Designing a minibinder against the toxin Doc

The target was the toxin Doc from Corynebacterium.

Target sequence: MSNRYCLAPDVVIRANATLLCALPGDNVLDRGKLEGALANPLQTFGSDYLYASPIERAAALLAGVCKAHAFIDANKRTAWLTTVSYMQETGFNLQQVPPIAAADFVVEVATQGGRDLEPISRQLAQWLC

Starting binder sequence: MSAFERRERKYKKEAIAKLKRLKRRYDKSTSKKERKELKDHMDDILMLHIMQFGPTLSYASIN

All structures and effects on binding were predicted by computation rather than measured.

Basically, the binder mutation Ala15Asn pushed predicted binding downward. Ala15, in the binder's first helix, had rested against target Ile100, a nonpolar neighbor that may suit a methyl group better than an amide. The mutant could not be placed reliably on the target, so its contacts were unknown.

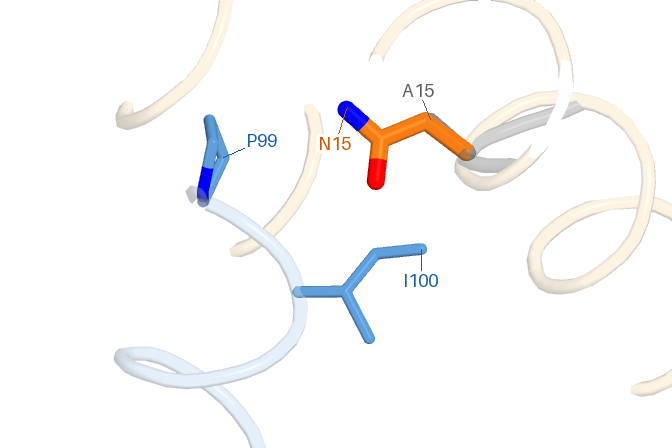
Ala15Asn overlaid on the parent pose near target Pro99 and Ile100, with the old side chain gray, the new one orange and target residues blue. The close-ups each come from a single predicted structure, whose polar contacts are dashed; the discussion ignores those that don't recur across predictions.

Under Arg7Gln, predicted affinity held about steady. Arg7, also in the first helix, had formed a hydrogen bond to target Gln96, which the shorter glutamine only grazed. That bond seemed to contribute little.

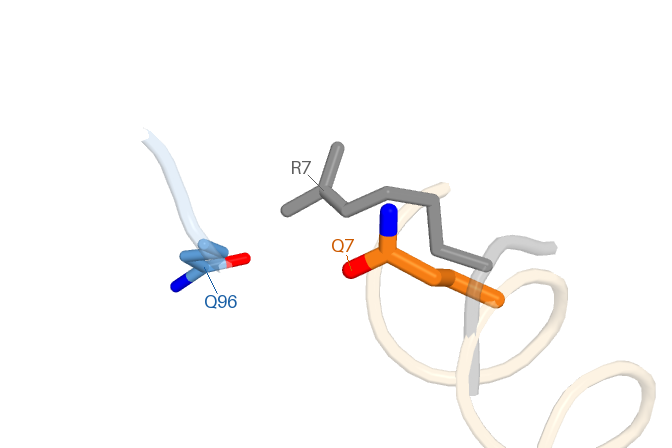
Arg7Gln beside target Gln96.

Compared with the parent sequence, Lys10Ile was essentially flat for computed binding. Neither side chain kept a lasting contact with the target, probably explaining why this first-helix site tolerated losing its charge.

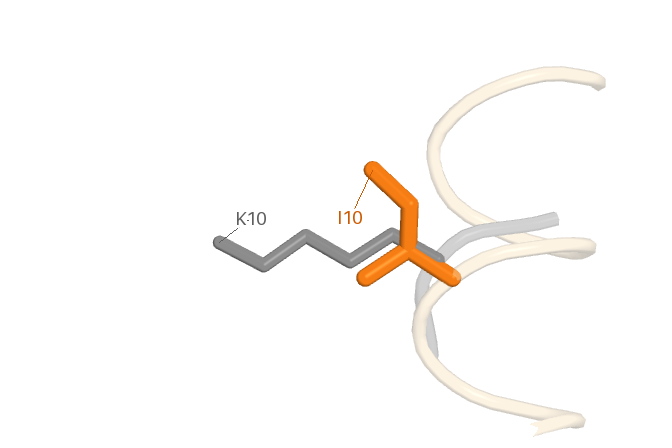
Lys10Ile, with no target residue near enough to show.

The triple mutant Lys18Gln/Lys36Gly/Asp43Glu weakened predicted affinity. It removed the lysines that had formed salt bridges with target Asp104 and Asp73, respectively, while Asp43 had only brushed target Arg77. Lost charge pairing or a helix loosened by glycine could have been responsible, but the mutant's placement was too uncertain to tell.

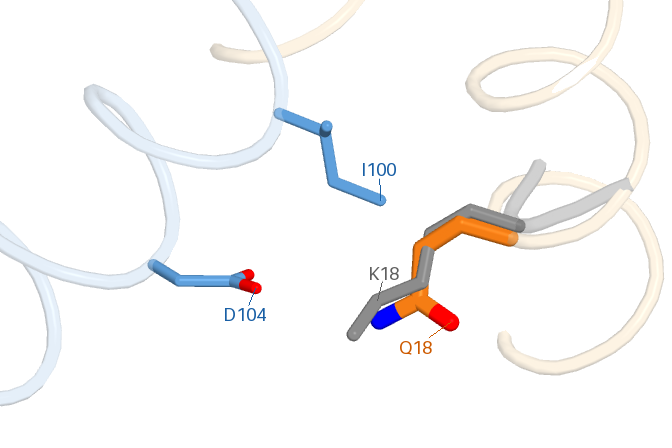
Lys18Gln near target Ile100 and Asp104.

Met47Gln pushed predicted binding sharply upward. In the binder's second helix, Met47 had lain against target Leu19 and Arg77. Glutamine stayed against Arg77 and added hydrogen bonds to it and to the Leu19 backbone, which plausibly explained the gain in these surroundings. This mutant became the parent sequence.

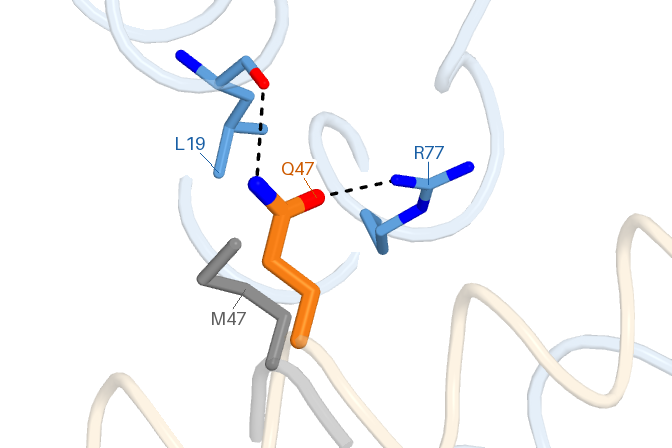
Met47Gln with target Leu19 and Arg77.

Under Asp44Leu/Leu48Phe/Gln52Asn, modelled affinity went up. Binder position 44 traded salt bridges with target Lys76 and Arg77 for packing against Lys76 and Ala103. Phe48 kept leucine's contacts with target Trp80, Pro99, Ala102 and Ala103, left Leu81, and reached Arg77 and Val106. Binder positions 52 and 47 lost their hydrogen bonds to the target backbone. Fuller nonpolar packing apparently outweighed the polar losses, and all three mutations were carried forward.

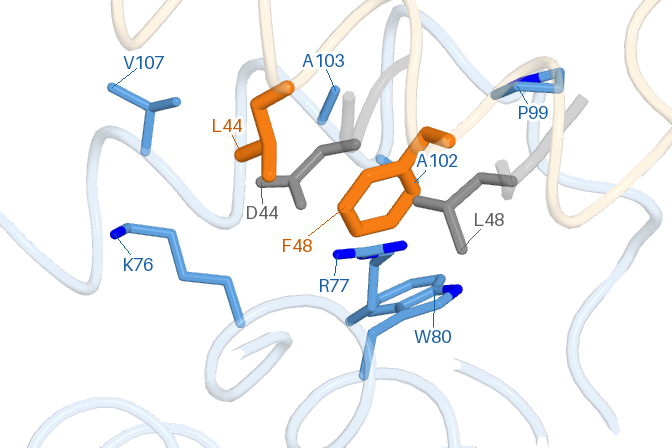
Leu48Phe and Asp44Leu among target Lys76, Arg77, Trp80, Pro99 and Ala103.

Against this new parent sequence, Tyr11Phe was negative for computed binding. Both rings reached from the first helix to target Pro98 and Pro99, so the contacts did not explain why losing the hydroxyl mattered.

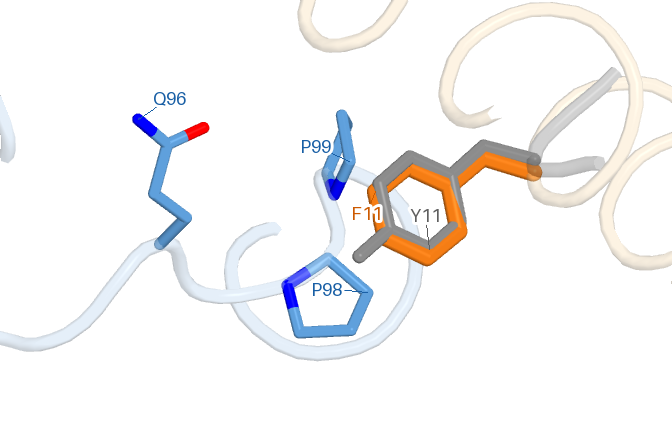
Tyr11Phe near target Gln96, Pro98 and Pro99.

The reversion Phe48Leu weakened predicted affinity. Leucine retained most of the ring's partners but missed target Arg77 and Val106. Binder Leu44 picked those up, yet binder Ile45 and Met51 lost packing. Made alone, this mutation supported a contribution from Phe48 itself, probably through better filling of the site.

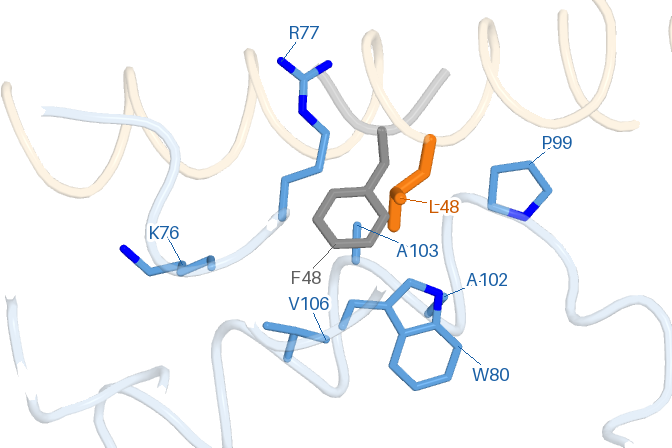
Phe48Leu facing target Arg77, Trp80, Pro99, Ala103 and Val106.

Basically, Ile45Pro drove predicted binding steeply downward. Ile45 had leaned on target Ile100, which proline scarcely reached, and binder His41 lost its hydrogen bond to target Asp104 and its contact with Val107. Proline lacks the backbone hydrogen that helices rely on and may have distorted the second helix.

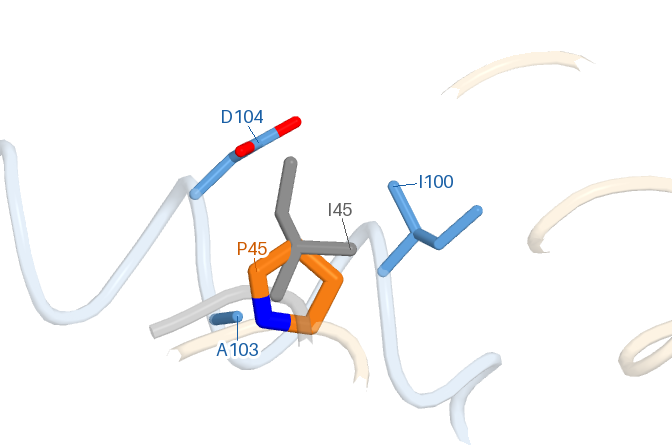
Ile45Pro near target Ile100, Ala103 and Asp104.

Under Gln47Glu/Phe48Leu/Met51Leu, expected affinity went down. Glu47 gained a salt bridge to target Arg77, but Leu48 again covered less surface. Leu51 only skimmed target Leu81, whereas methionine had packed against Leu19, Arg77 and Leu81. Since Phe48Leu was unfavorable alone, the roles of the other mutations remained unclear.

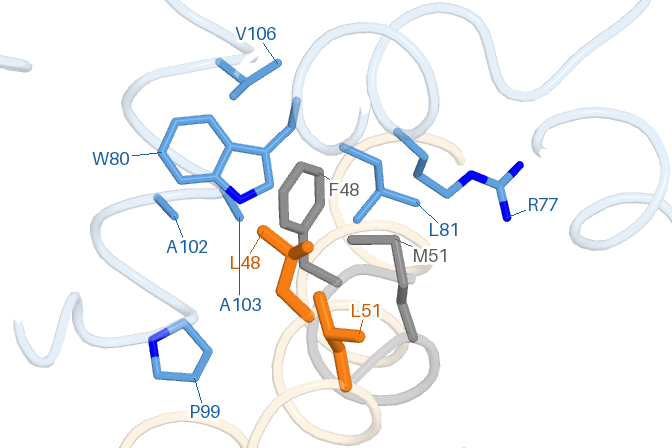
Phe48Leu and Met51Leu near target Arg77, Trp80, Leu81 and Val106.

Relative to the parent sequence, Gln47Asp was negative for computed binding. Aspartate formed a salt bridge with target Arg77, while binder Met51 lost contact with target Leu19 and Arg77. The new charge pair may not have repaid the lost packing and the cost of stripping water from a carboxylate.

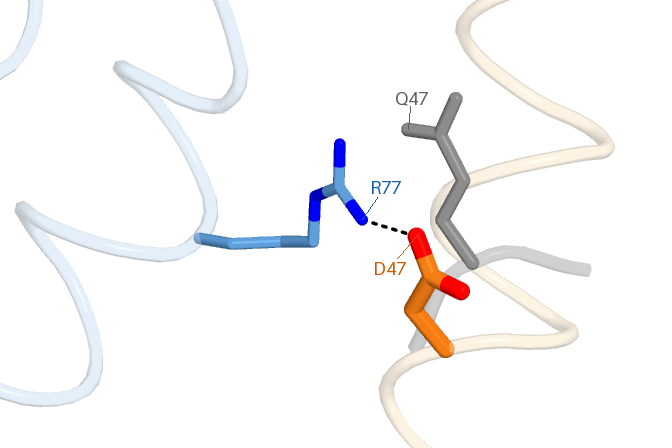
Gln47Asp beside target Arg77.

Leu44Thr/Gln47Tyr/Phe53Tyr lowered predicted affinity. The smaller Thr44 kept target Ala103 but lost Lys76. Tyr47 spread over target Leu19, Arg77 and Leu81 as binder Met51 lost the first two, and position 53 stayed on target Pro99. Tyrosine may merely have displaced existing packing, though no single mutation could be blamed.

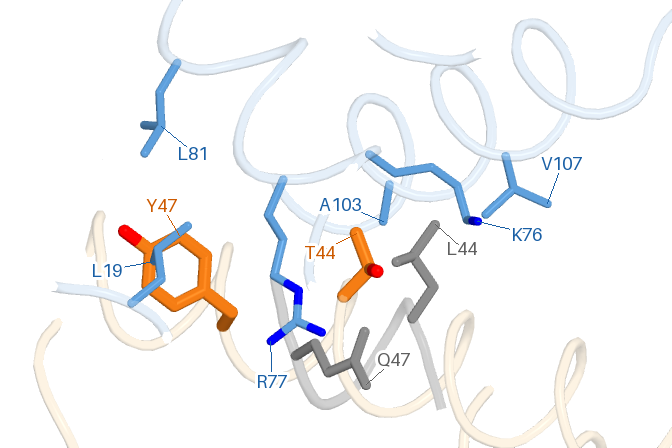
Leu44Thr and Gln47Tyr among target Leu19, Lys76, Arg77, Leu81 and Ala103.

Gln47Met pushed predicted binding strongly upward. Glutamine had been lying only against target Arg77, whereas methionine also reached Trp80 and Leu81, and binder Lys36 paired with target Asp73. This reversed an earlier favorable mutation, but in a different setting: since Asp44Leu/Leu48Phe/Gln52Asn, glutamine no longer bonded to the target Leu19 backbone, and the more hydrophobic neighborhood probably favored methionine. The mutant became the parent sequence.

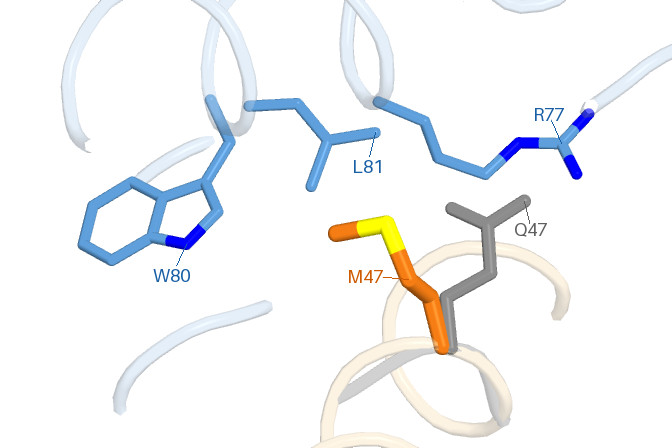
Gln47Met with target Arg77, Trp80 and Leu81, the old binder overlaid on the new pose.

Under Lys18Ile/Leu44Phe/Phe48Ile, modelled affinity fell a long way. Ile18 still touched target Ile100 but could not form the salt bridge to Asp104. Phe44 added target Trp80, Ile48 lost target Val106, and binder Asp40 lost its salt bridge to target Lys76. Moving the aromatic ring one helical turn apparently did not make up for these combined losses.

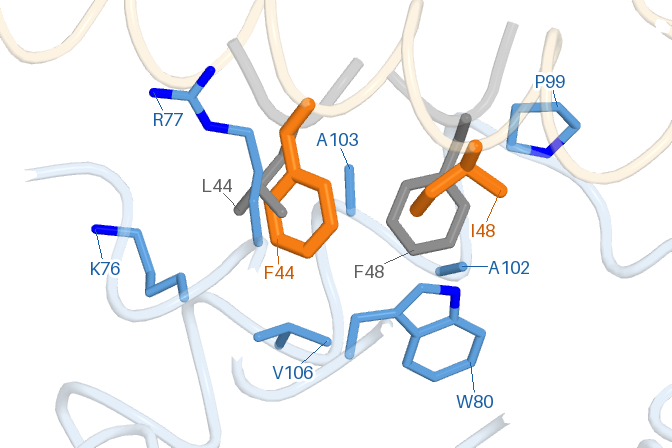
Phe48Ile and Leu44Phe among target Lys76, Arg77, Trp80, Ala103 and Val106.

Set against the parent sequence, Arg7Gln/Tyr11Leu/Asp43Trp was negative for computed binding. Binder positions 7 and 11 let go of target Gln96, Pro98 and Pro99, while Trp43 lay against target Arg77 without aspartate's salt bridge. Because Arg7Gln had been neutral in an earlier background, the other mutations were the likelier causes.

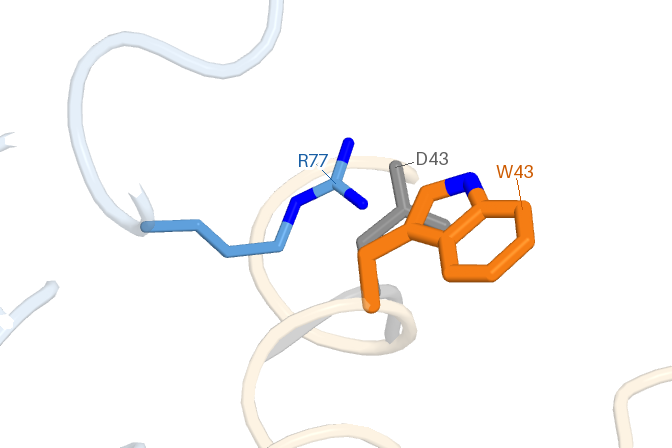
Asp43Trp beside target Arg77.

Ile45Val left predicted affinity much as it was. Both branched, nonpolar side chains met target Ala103, suggesting that isoleucine's extra carbon was dispensable. The parent sequence kept Ile45.

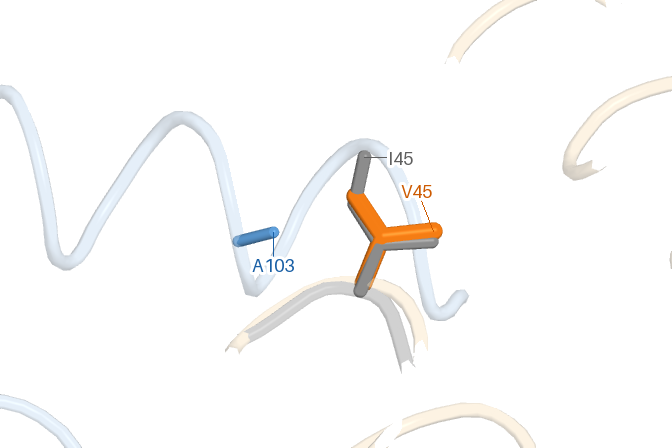
Ile45Val beside target Ala103.

Basically, His49Phe moved predicted binding neither way. Either ring sat against target Pro99, and an added contact between binder Ile45 and target Ile100 brought no evident benefit. His49 was retained.

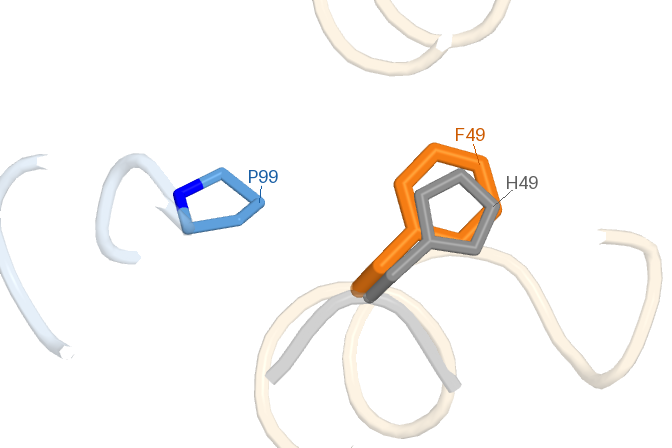
His49Phe beside target Pro99.

Under Leu44Gln/Phe48Tyr/His49Ile, expected affinity dropped steeply. Leu44 and Phe48 had together covered the patch around target Trp80, Ala103 and Val106, with His49 on target Pro99. Polar groups may have been costly to bury there, but no dependable bound arrangement emerged to check this.

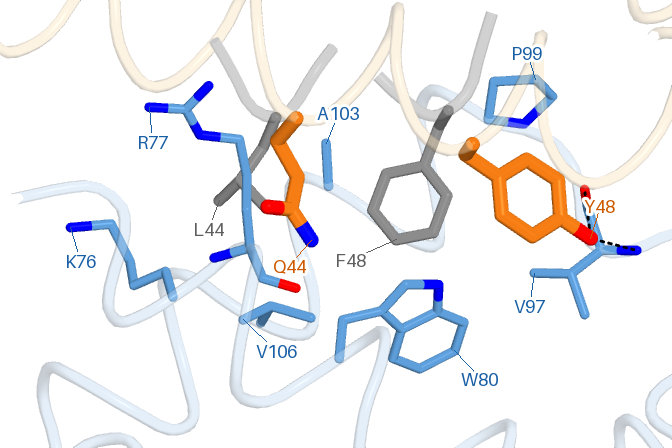
Phe48Tyr and Leu44Gln near target Lys76, Arg77, Trp80, Ala103 and Val106.

Compared with the parent sequence, Arg7Tyr/Leu44Gly/Phe53Trp was strongly negative for computed binding. Glycine gave up nearly all of leucine's packing against target Lys76, Arg77, Ala103 and Val106. Hydrogen bonds from binder positions 7 and 52 to target Gln96 disappeared, although Trp53 settled on target Pro99. A cavity and a looser helix at position 44 were plausible causes, though not tested separately.

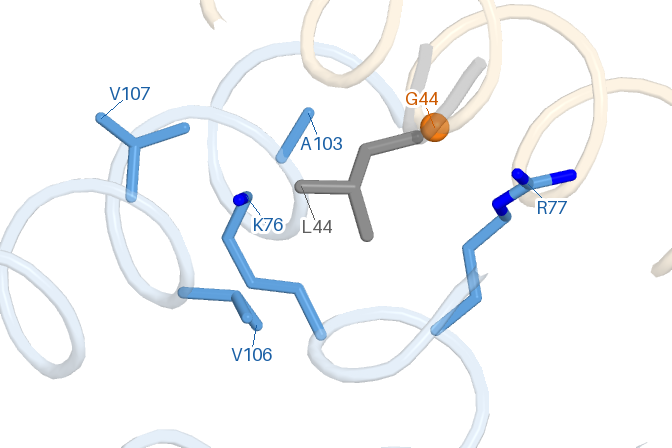
Leu44Gly among target Lys76, Arg77, Ala103, Val106 and Val107.

The best design overall carried Asp44Leu/Leu48Phe/Gln52Asn, with methionine restored at position 47, and was predicted to bind far better than the start, through a confidently modelled interface.

Final binder sequence: MSAFERRERKYKKEAIAKLKRLKRRYDKSTSKKERKELKDHMDLILMFHIMNFGPTLSYASIN

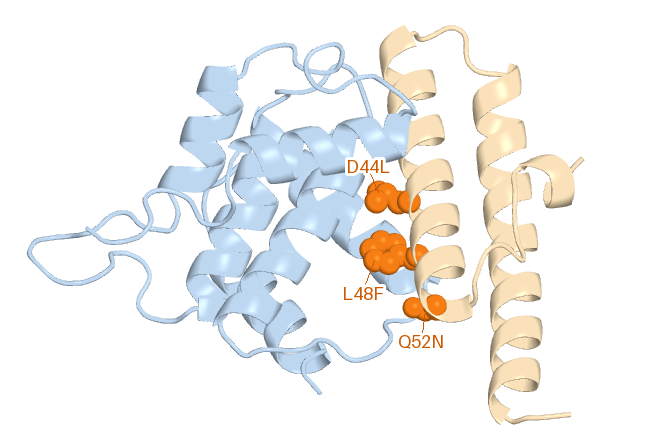
The final complex, with the target pale blue, the binder pale orange and side chains that differ from the start as orange spheres.

The predictions favored a hydrophobic face on the binder's second helix: leucine at 44 against target Lys76, Arg77, Ala103 and Val106, phenylalanine at 48 between target Trp80 and the helix bearing Pro99 and Val106, and flexible methionines at 47 and 51 over target Trp80 and Leu81. The preference at 47 depended on its neighbors, while position 45 tolerated valine and 49 tolerated phenylalanine.

Around that core, the favored design paired binder Lys18 and His41 with target Asp104, binder Lys36 with target Asp73, and binder Asp40 and Asp43 with target Lys76 and Arg77, respectively. Binder Tyr11 covered target Pro98 and Pro99, and binder Asn52 hydrogen-bonded to target Gln96 and Val97. The predictions argued against proline at 45, aspartate at 47, leucine at 48, phenylalanine at 11 and asparagine at 15. Less directly, the combined mutants discouraged removing the peripheral salt bridges or making positions 44 and 48 smaller or more polar.